The starting design was an 88-residue minibinder, modelled with its strands and loops resting against helices and loops of a B3/4 domain protein from Caldalkalibacillus.

Target sequence: MQLTIDEVITSKLPHLKIGLIRYRGATVSESPKMLKGRIELFLEQLKTEHELANISQIPQIDYFRQCFKALGISPSKYRPSSEALLRRVLQGKPFPFIHSAADVNNFVSLYYLMPCGLYDADQLSGSHLTMRLGLPGETYVSLAGKETSAEGKWITADQRGPFGSPIIDADRTKTTFNTTNMLHILYLPDRQKDDQDPLSVLQPIADLFVQMNGGDVVDMKVI

Starting binder sequence: MEYKVILKGEDGKLEAYAKLEKKNDKWAELEVELENDNIDFDFDTLTVTTKDGKEYTEKIDSGADVEYDEDNNVLKIFIFTKEVIEKL

Here is the predicted structure of the unmutated complex.
């Protein structure tokens, strides 16, 4: 399985880095109380550190908004998923607890303020994945169960079409309690907190995922 | 109660009536139900007409912000200016 980033994206975002992690043999469960507790404690920390009025001034948030603008995508209309999740938390809405795999993914997205997608690898079609802009007329059914236009949006596609996006992921490739093999796509900001190297972020994420979900990391790279 | 709102950007504007959905000491949330999703431009300013008939203009990403709820086709408008919040 190979991911290629289309030239339209790389030409407009020449410094973009995408983290890829592949997991095999995971066991998805209801999130343990320890994970839920860690997330809830972290959410309280976020609420003391940030206010809704000031989100746009956070460097990682601004970075992805500028990425969207560079690709011709209005961040006022199509919000990067990490920003959307942070806004939900700061509005006092509940964290969307789903299961141990999805909850780790959403926690990671909030912790690093970066879009993250986690996909059932057995639901991907073909051996080649392409990150590109959606084509005219192209659609997919989102996690909300609604047919959504992919046209002009930042998406990743397999042989059957769009399955992931830093906006909202497709329902077709969502992780479930039956998922054992996963692809994790991480949209890396140009600057991490504390100036950490982008690859150094992947190892702690993979470690947390395996701790909570079991299984093994079978591939990890930055492209 | 509906409030007249005007969102302007470099490439266009949206004029609509918005409902107050939530209000607290720090922000107010207005919502506009859209009939279609033909807004694909950034907004620079929000002008809101409060119940006393006065107009207030706020800069997006400073005194106001905008969020699109694609699932419900709703445009959410957040206002952070205390004087404006108090008059909604």
């Amino acid at each position: 399985m190979q991911l290629t980033i289309d030239e339209v994206i790389t030409s407009k975002l020449p410094h973009l880095k995408i983290g890829l992690i592949r997991y095999r043999g995971a066991t998805v469960s209801e999130s343990p109380k320890m994970l839920k507790g860690r997330i809830e404690l972290f959410l309280e920390q976020l609420k003391t550190e940030h206010e809704l009025a000031n989100i746009s001034q956070i460097p990682q948030i601004d970075y992805f908004r500028q990425c969207f603008k560079a690709l011709g995508i209005s961040p006022s209309k199509y919000r990067p998923s990490s920003e959307a999740l942070l806004r939900r938390v700061l509005q006092g809405k509940p964290f969307p607890f789903i299961h141990s795999a999805a909850d780790v993914n959403n926690f990671v997205s909030l912790y690093y303020l970066m879009p993250c997608g986690l996909y059932d690898a057995d639901q991907l079609s073909g051996s080649h994945l392409t990150m590109r802009l959606g084509l005219p007329g192209e659609t997919y059914v989102s996690l909300a169960g609604k047919e959504t236009s992919a046209e002009g949006k930042w998406i990743t596609a397999d042989q059957r079409g769009p399955f992931g996006s830093p906006i909202i992921d497709a329902d077709r490739t969502k992780t479930t309690f039956n998922t054992t093999n996963m692809l994790h796509i991480l949209y890396l900001p140009d600057r991490q907190k504390d100036d950490q190297d982008p690859l150094s972020v992947l190892q702690p994420i993979a470690d947390l995922f395996v701790q909570m979900n079991g299984g093994d990391v079978v591939d990890m790279k930055v492209i | 109660m509906e409030y007249k709102v005007i969102l302007k950007g470099e490439d266009g504007k949206l004029e609509a009536y918005a409902k107050l959905e939530k209000k607290n000491d720090k922000w107010a949330e207005l919502e506009v139900e859209l009939e279609n999703d033909n807004i694909d431009f950034d907004f620079d300013t929000l002008t809101v007409t409060t119940k006393d008939g006065k107009e207030y203009t706020e800069k997006i990403d400073s005194g106001a912000d905008v969020e699109y709820d694609e699932d419900n086709n709703v445009l959410k408008i957040f206002i952070f200016t205390k004087e404006v919040i108090e008059k909604l």

All structures and effects on binding described here were computed, not measured.

The binder's Trp27, Phe78 and Phe80 gathered around target Leu52. Its sixth strand ran past a basic stretch of the target, where binder Asp65 paired with target Arg87, the backbone of binder Val66 hydrogen-bonded to target Arg79, and binder Tyr68 lay against target Lys77. Acidic binder loops reached other lysines and arginines on the target.

Trial 1 made the binder substitution p.Trp27Phe, and predicted affinity was lower. In the third strand, tryptophan had touched both Leu52 and Gln91 of the target, whereas phenylalanine reached only Leu52, suggesting that the larger ring was needed to span them. Salt bridges elsewhere also shifted. The starting sequence remained the working design.

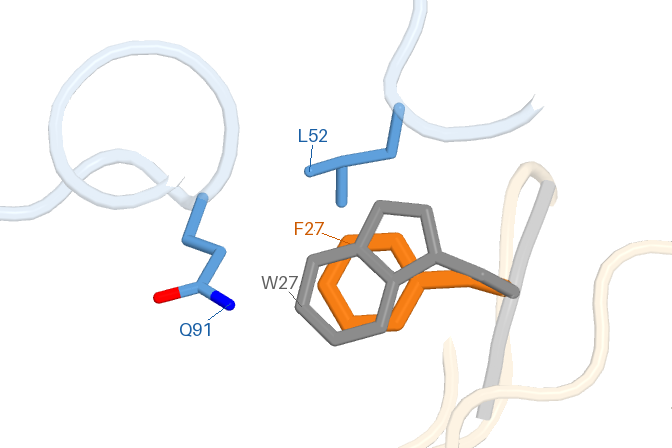
The substitution p.Trp27Phe near target Leu52 and Gln91, with the old side chain gray, the new one orange and target residues blue. The close-ups each come from a single predicted structure, whose polar contacts are dashed; a bond that most other predictions lack is treated as absent in the text.

Trial 2 combined p.Phe41Arg with p.Glu67Met and was disfavored by the calculation. Binder loop position 41 kept its backbone hydrogen bond to target Ser74. In the sixth strand, methionine lay against target Arg79 but lost the glutamate's hydrogen bond to target Gln91. Both substitutions made the binder less negative, which may have suited this basic surface poorly.

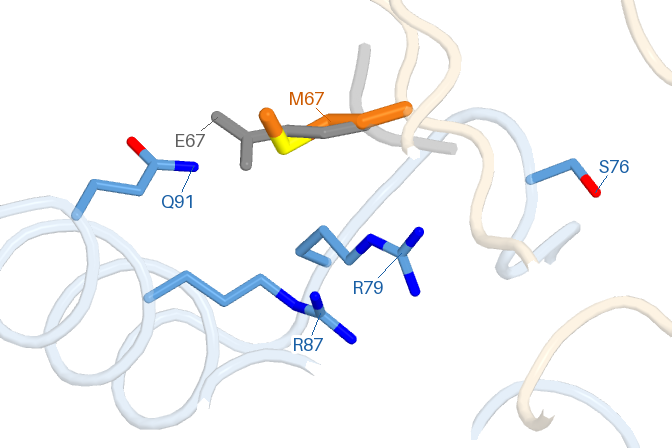
The substitution p.Glu67Met with target Ser76, Arg79, Arg87 and Gln91.

In trial 3, p.Asp37Glu and p.Asp61Glu left predicted affinity about the same. Both lengthened an acidic loop side chain. Binder Glu61 preserved the contact with target Ser56 and the salt bridge to target Arg65, while position 37 lost its backbone hydrogen bond to target Lys77 at little apparent cost. Neither was kept.

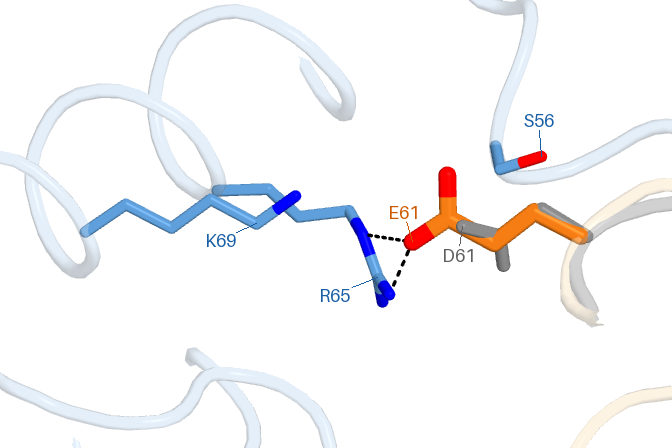
The substitution p.Asp61Glu with target Ser56, Arg65 and Lys69.

Trial 4, carrying p.Phe41Leu, p.Glu67Ser and p.Phe80Tyr, was predicted to bind worse. Binder Leu41 traded a backbone hydrogen bond to target Ser74 for packing against target Lys77, and Tyr80 covered target Leu52 and Ala53 as phenylalanine had. The short Ser67 only grazed the target and lost the bond to its Gln91, a plausible but unisolated cause.

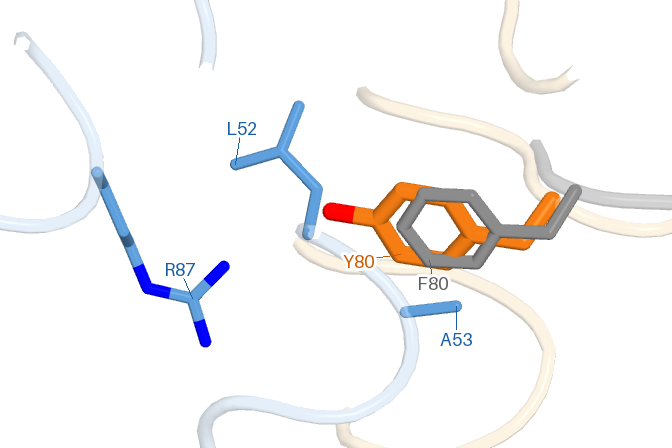
The substitution p.Phe80Tyr with target Leu52, Ala53 and Arg87.

Trial 5 paired p.Trp27Ile with p.Tyr68Arg and was predicted to be severely damaging. The original rings had rested on target Leu52 and Gln91 and on target Lys77, respectively, but the variant could not be placed reliably. Lost aromatic surface, or a positive charge beside that lysine, could have been responsible.

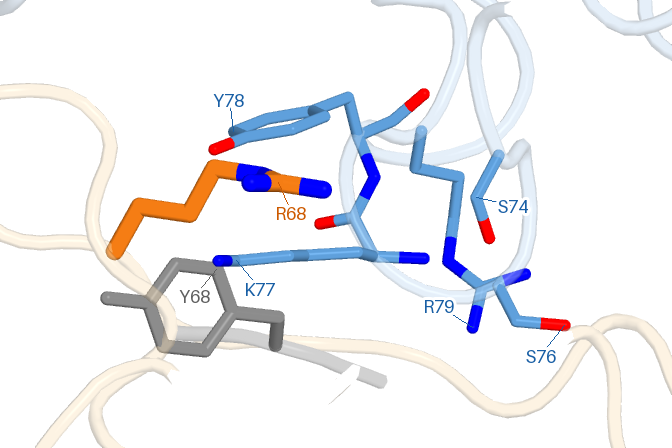
The substitution p.Tyr68Arg, laid onto the earlier design's pose, with target Ser76, Lys77, Tyr78 and Arg79.

In trial 6, p.Val66Ile was predicted to be tolerated, with no clear gain. The backbone hydrogen bond to target Arg79 persisted, as might be expected when one strand-favoring, beta-branched residue replaces another. Added contact with target Ser76 made little apparent difference, and the working design kept valine.

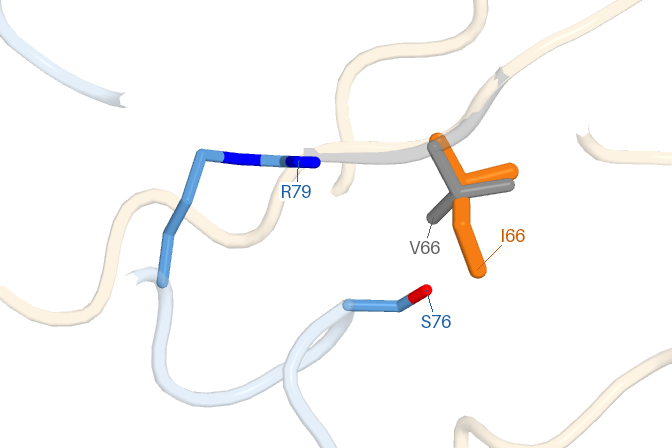
The substitution p.Val66Ile with target Ser76 and Arg79.

Trial 7 introduced p.Glu67Arg and p.Tyr68Arg, which the calculation strongly disfavored. The old residues had engaged target Gln91 and Lys77, and no dependable arrangement emerged for the new ones. Adjacent arginines facing the target's Lys77, Arg79 and Arg87 would probably be repelled.

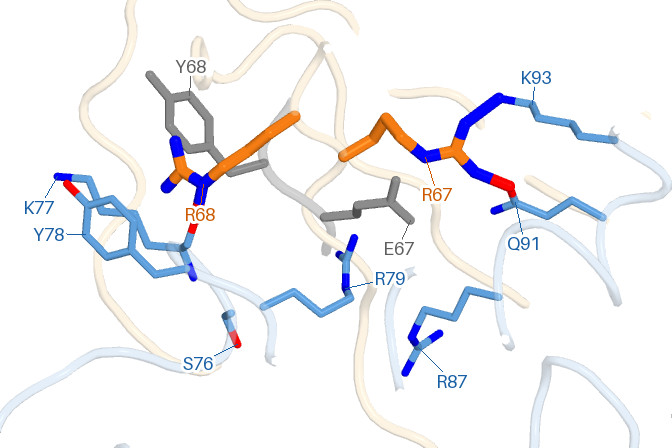
The substitutions p.Glu67Arg and p.Tyr68Arg with target Lys77, Arg79, Arg87 and Gln91.

With p.Glu70Ile, the design in trial 8 was predicted to bind better. This loop glutamate had made a backbone hydrogen bond to target Lys146 and a salt bridge to target Lys153. Isoleucine gave these up and settled against target Tyr78. Exposed salt bridges compete with water and often contribute little, so covering an aromatic ring may have been worth more. This became the working design.

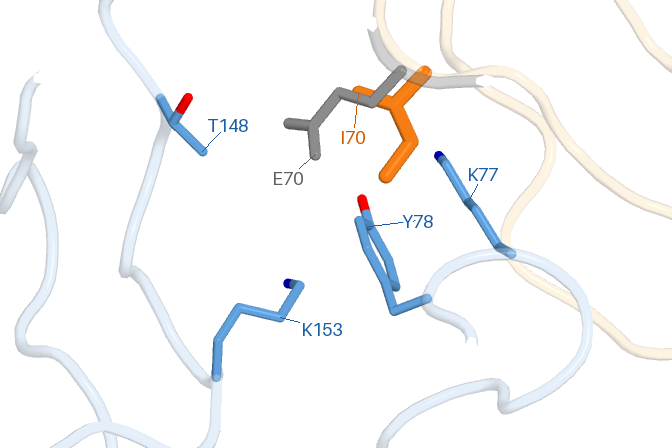
The substitution p.Glu70Ile with target Lys77, Tyr78, Thr148 and Lys153.

Trial 9 added p.Gly12Asn and p.Asp40Asn, and predicted affinity was higher. Neither loop asparagine held a lasting contact, although Asp40 had brushed target Lys77 and Tyr78. Binder Asp37 and Phe41 now leaned on target Lys77 as binder Ile39 lost its backbone bond there, and binder Lys22 hydrogen-bonded to the backbone of target Gln91. The benefit may therefore have been indirect. Both substitutions were carried forward.

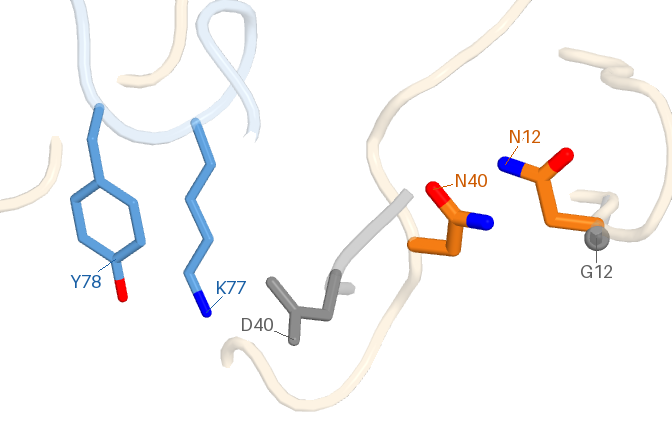
The substitutions p.Asp40Asn and p.Gly12Asn with target Lys77 and Tyr78.

In trial 10, p.Asn36Ser, p.Lys76Ser and p.Thr81Pro were together favored by the calculation. Binder Lys76, in the seventh strand, had sat near target Lys93, and serine removed that pairing of like charges. Loop positions 36 and 81 had no stable target contact before or after, while binder Asp37 lost packing and a salt bridge with target Lys77. Relief of repulsion was a reasonable explanation, though not tested alone. All three entered the working design.

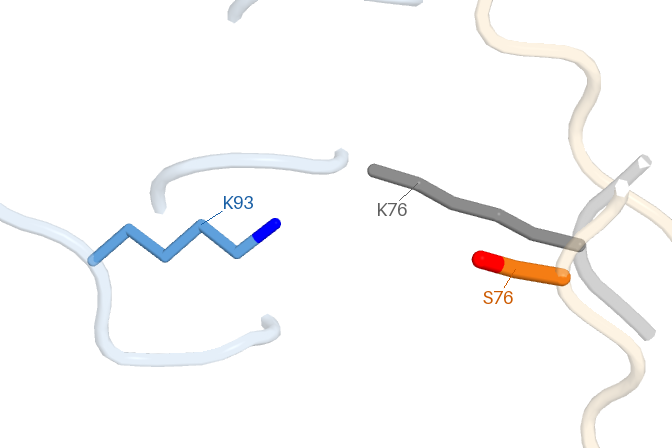
The binder substitution p.Lys76Ser with target Lys93.

Trial 11 brought together p.Trp27Tyr, p.Asp61Tyr and p.Val66Arg, and was predicted to bind far worse. With no trustworthy model of the complex, only the old contacts offered clues. The changes shrank the ring on target Leu52, removed the acid paired with target Arg65, and put a positive charge where the backbone had met target Arg79.

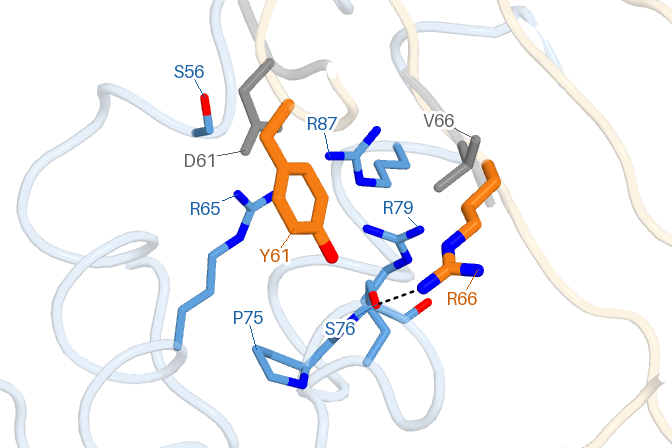
The substitutions p.Asp61Tyr and p.Val66Arg with target Ser56, Arg65, Arg79 and Arg87.

The pair in trial 12, p.Asn38Asp and p.Val66Ile, was predicted to be advantageous and was kept. Binder loop position 38 still had no regular partner, and position 66 retained its backbone bond to target Arg79, so the contacts did not explain the gain. Extra negative charge may have helped, since isoleucine alone had been neutral, but that was in an earlier background.

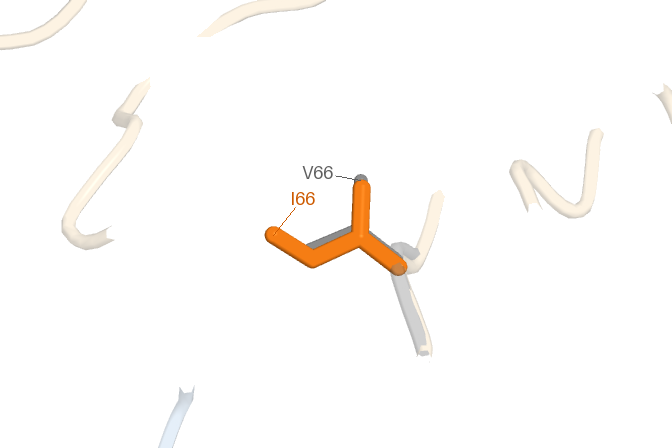
The substitution p.Val66Ile, with no target residue close enough to be drawn.

Trial 13 tested p.Asp71Ser, p.Phe78Lys and p.Phe80Met, and predicted affinity was much lower. Binder Asp71 had held target Lys146, and both phenylalanines had covered target Leu52. The variant's position was uncertain, but putting a charge and a flexible chain into that aromatic cluster may have undone its packing.

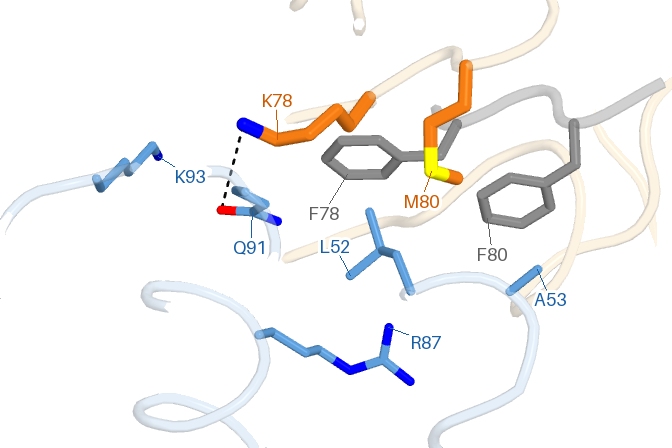
The substitutions p.Phe78Lys and p.Phe80Met with target Leu52, Ala53, Gln91 and Lys93.

In trial 14, p.Phe41Leu, p.Asp61Gly and p.Glu67Asp were predicted to be damaging. Leucine kept the phenylalanine's contact with target Lys77 but not with target Ser76. Glycine made a backbone hydrogen bond to target Ser56 but could not pair with target Arg65. The shorter acid at position 67 turned from target Arg87 and Gln91 to target Arg79. Any of these losses could have mattered.

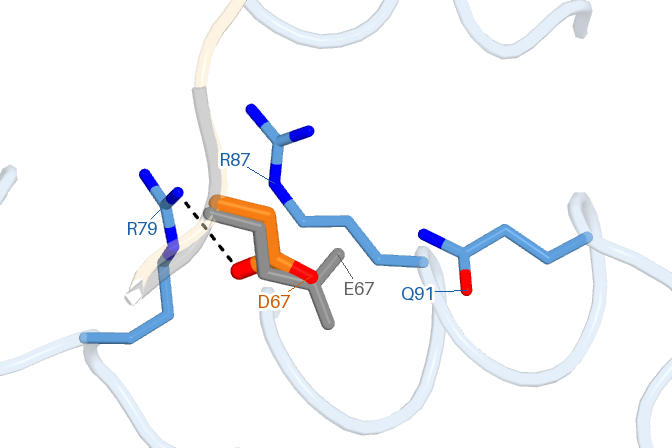
The substitution p.Glu67Asp with target Arg79, Arg87 and Gln91.

Trial 15, with p.Glu67Thr and p.Asp71Tyr, was heavily disfavored by the calculation. The glutamate had engaged target Arg87 and Gln91, and the aspartate target Lys146. The new contacts could not be modelled reliably, but removing acids from beside basic residues probably weakened the charge match.

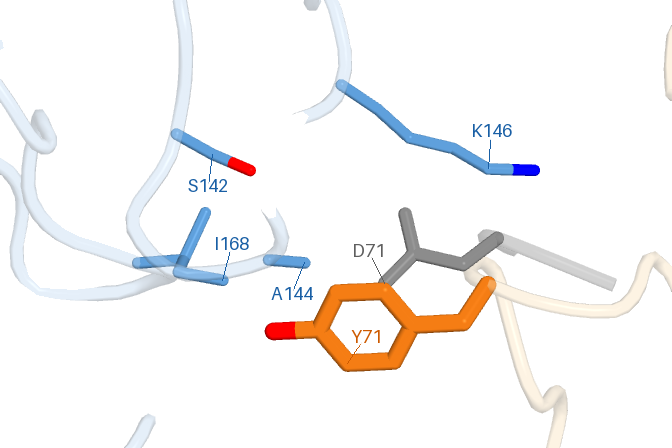
The substitution p.Asp71Tyr, laid onto the earlier design's pose, with target Ser142, Ala144, Lys146 and Ile168.

Trial 16 made p.Lys22Ser and p.Asp65Asn, with essentially no change in predicted affinity. In the second strand, serine lost only a glancing contact with target Gln91. Asparagine replaced the salt bridge to target Arg87 with hydrogen bonds to that residue and to the backbone of target Leu52, perhaps an even exchange. Neither was adopted.

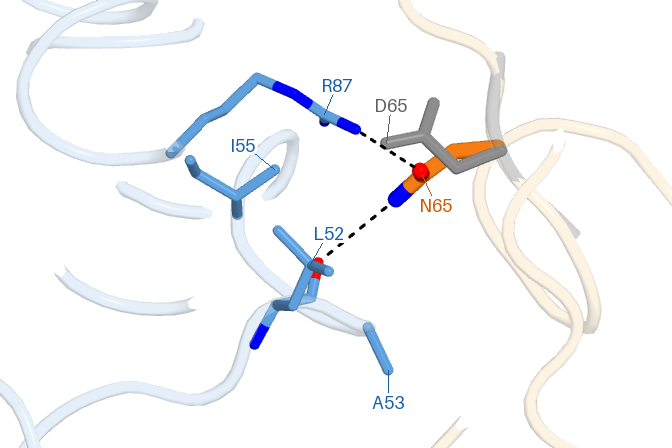
The substitution p.Asp65Asn with target Leu52, Ala53, Ile55 and Arg87.

The best design overall came from trial 12 and was predicted to bind far better than the start, with a confidently modelled interface. It carried p.Gly12Asn, p.Asn36Ser, p.Asn38Asp, p.Asp40Asn, p.Val66Ile, p.Glu70Ile, p.Lys76Ser and p.Thr81Pro.

Final binder sequence: MEYKVILKGEDNKLEAYAKLEKKNDKWAELEVELESDDINFDFDTLTVTTKDGKEYTEKIDSGADIEYDIDNNVLSIFIFPKEVIEKL

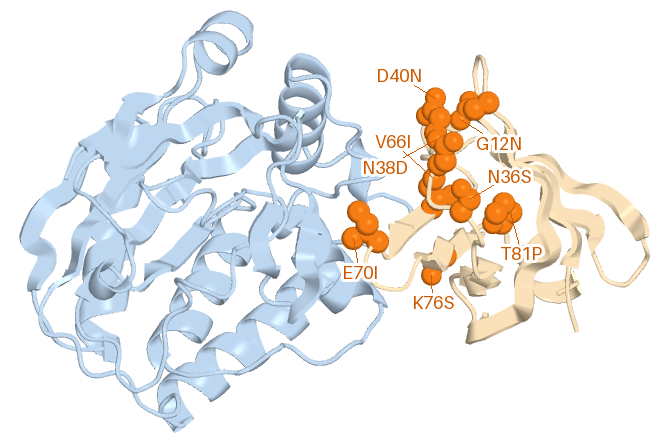
The whole final complex, with the target pale blue, the binder pale orange and side chains that differ from the start as orange spheres.

Against this target, the predictions favored nonpolar packing supported by well-placed acids. Single substitutions gave the clearest evidence: tryptophan over phenylalanine at binder position 27, spanning target Leu52 and Gln91, and isoleucine over glutamate at position 70, against target Tyr78. Combined substitutions suggested keeping the binder's aromatic Phe78 and Phe80 on target Leu52, and its Phe41 and Tyr68 on target Lys77.

The favored designs also had an acid at binder position 61 for target Arg65, glutamate at 67 for target Arg87 and Gln91, and aspartate at 71 beside target Lys146. Every replacement of Glu67 was disfavored, though none was tested alone. Position 66 accepted valine or isoleucine, its backbone bonded to target Arg79, and position 65 tolerated a neutral hydrogen-bonding amide. The predictions argued against shrinking the aromatic cluster, and against lysine or arginine facing the target's own positive charges.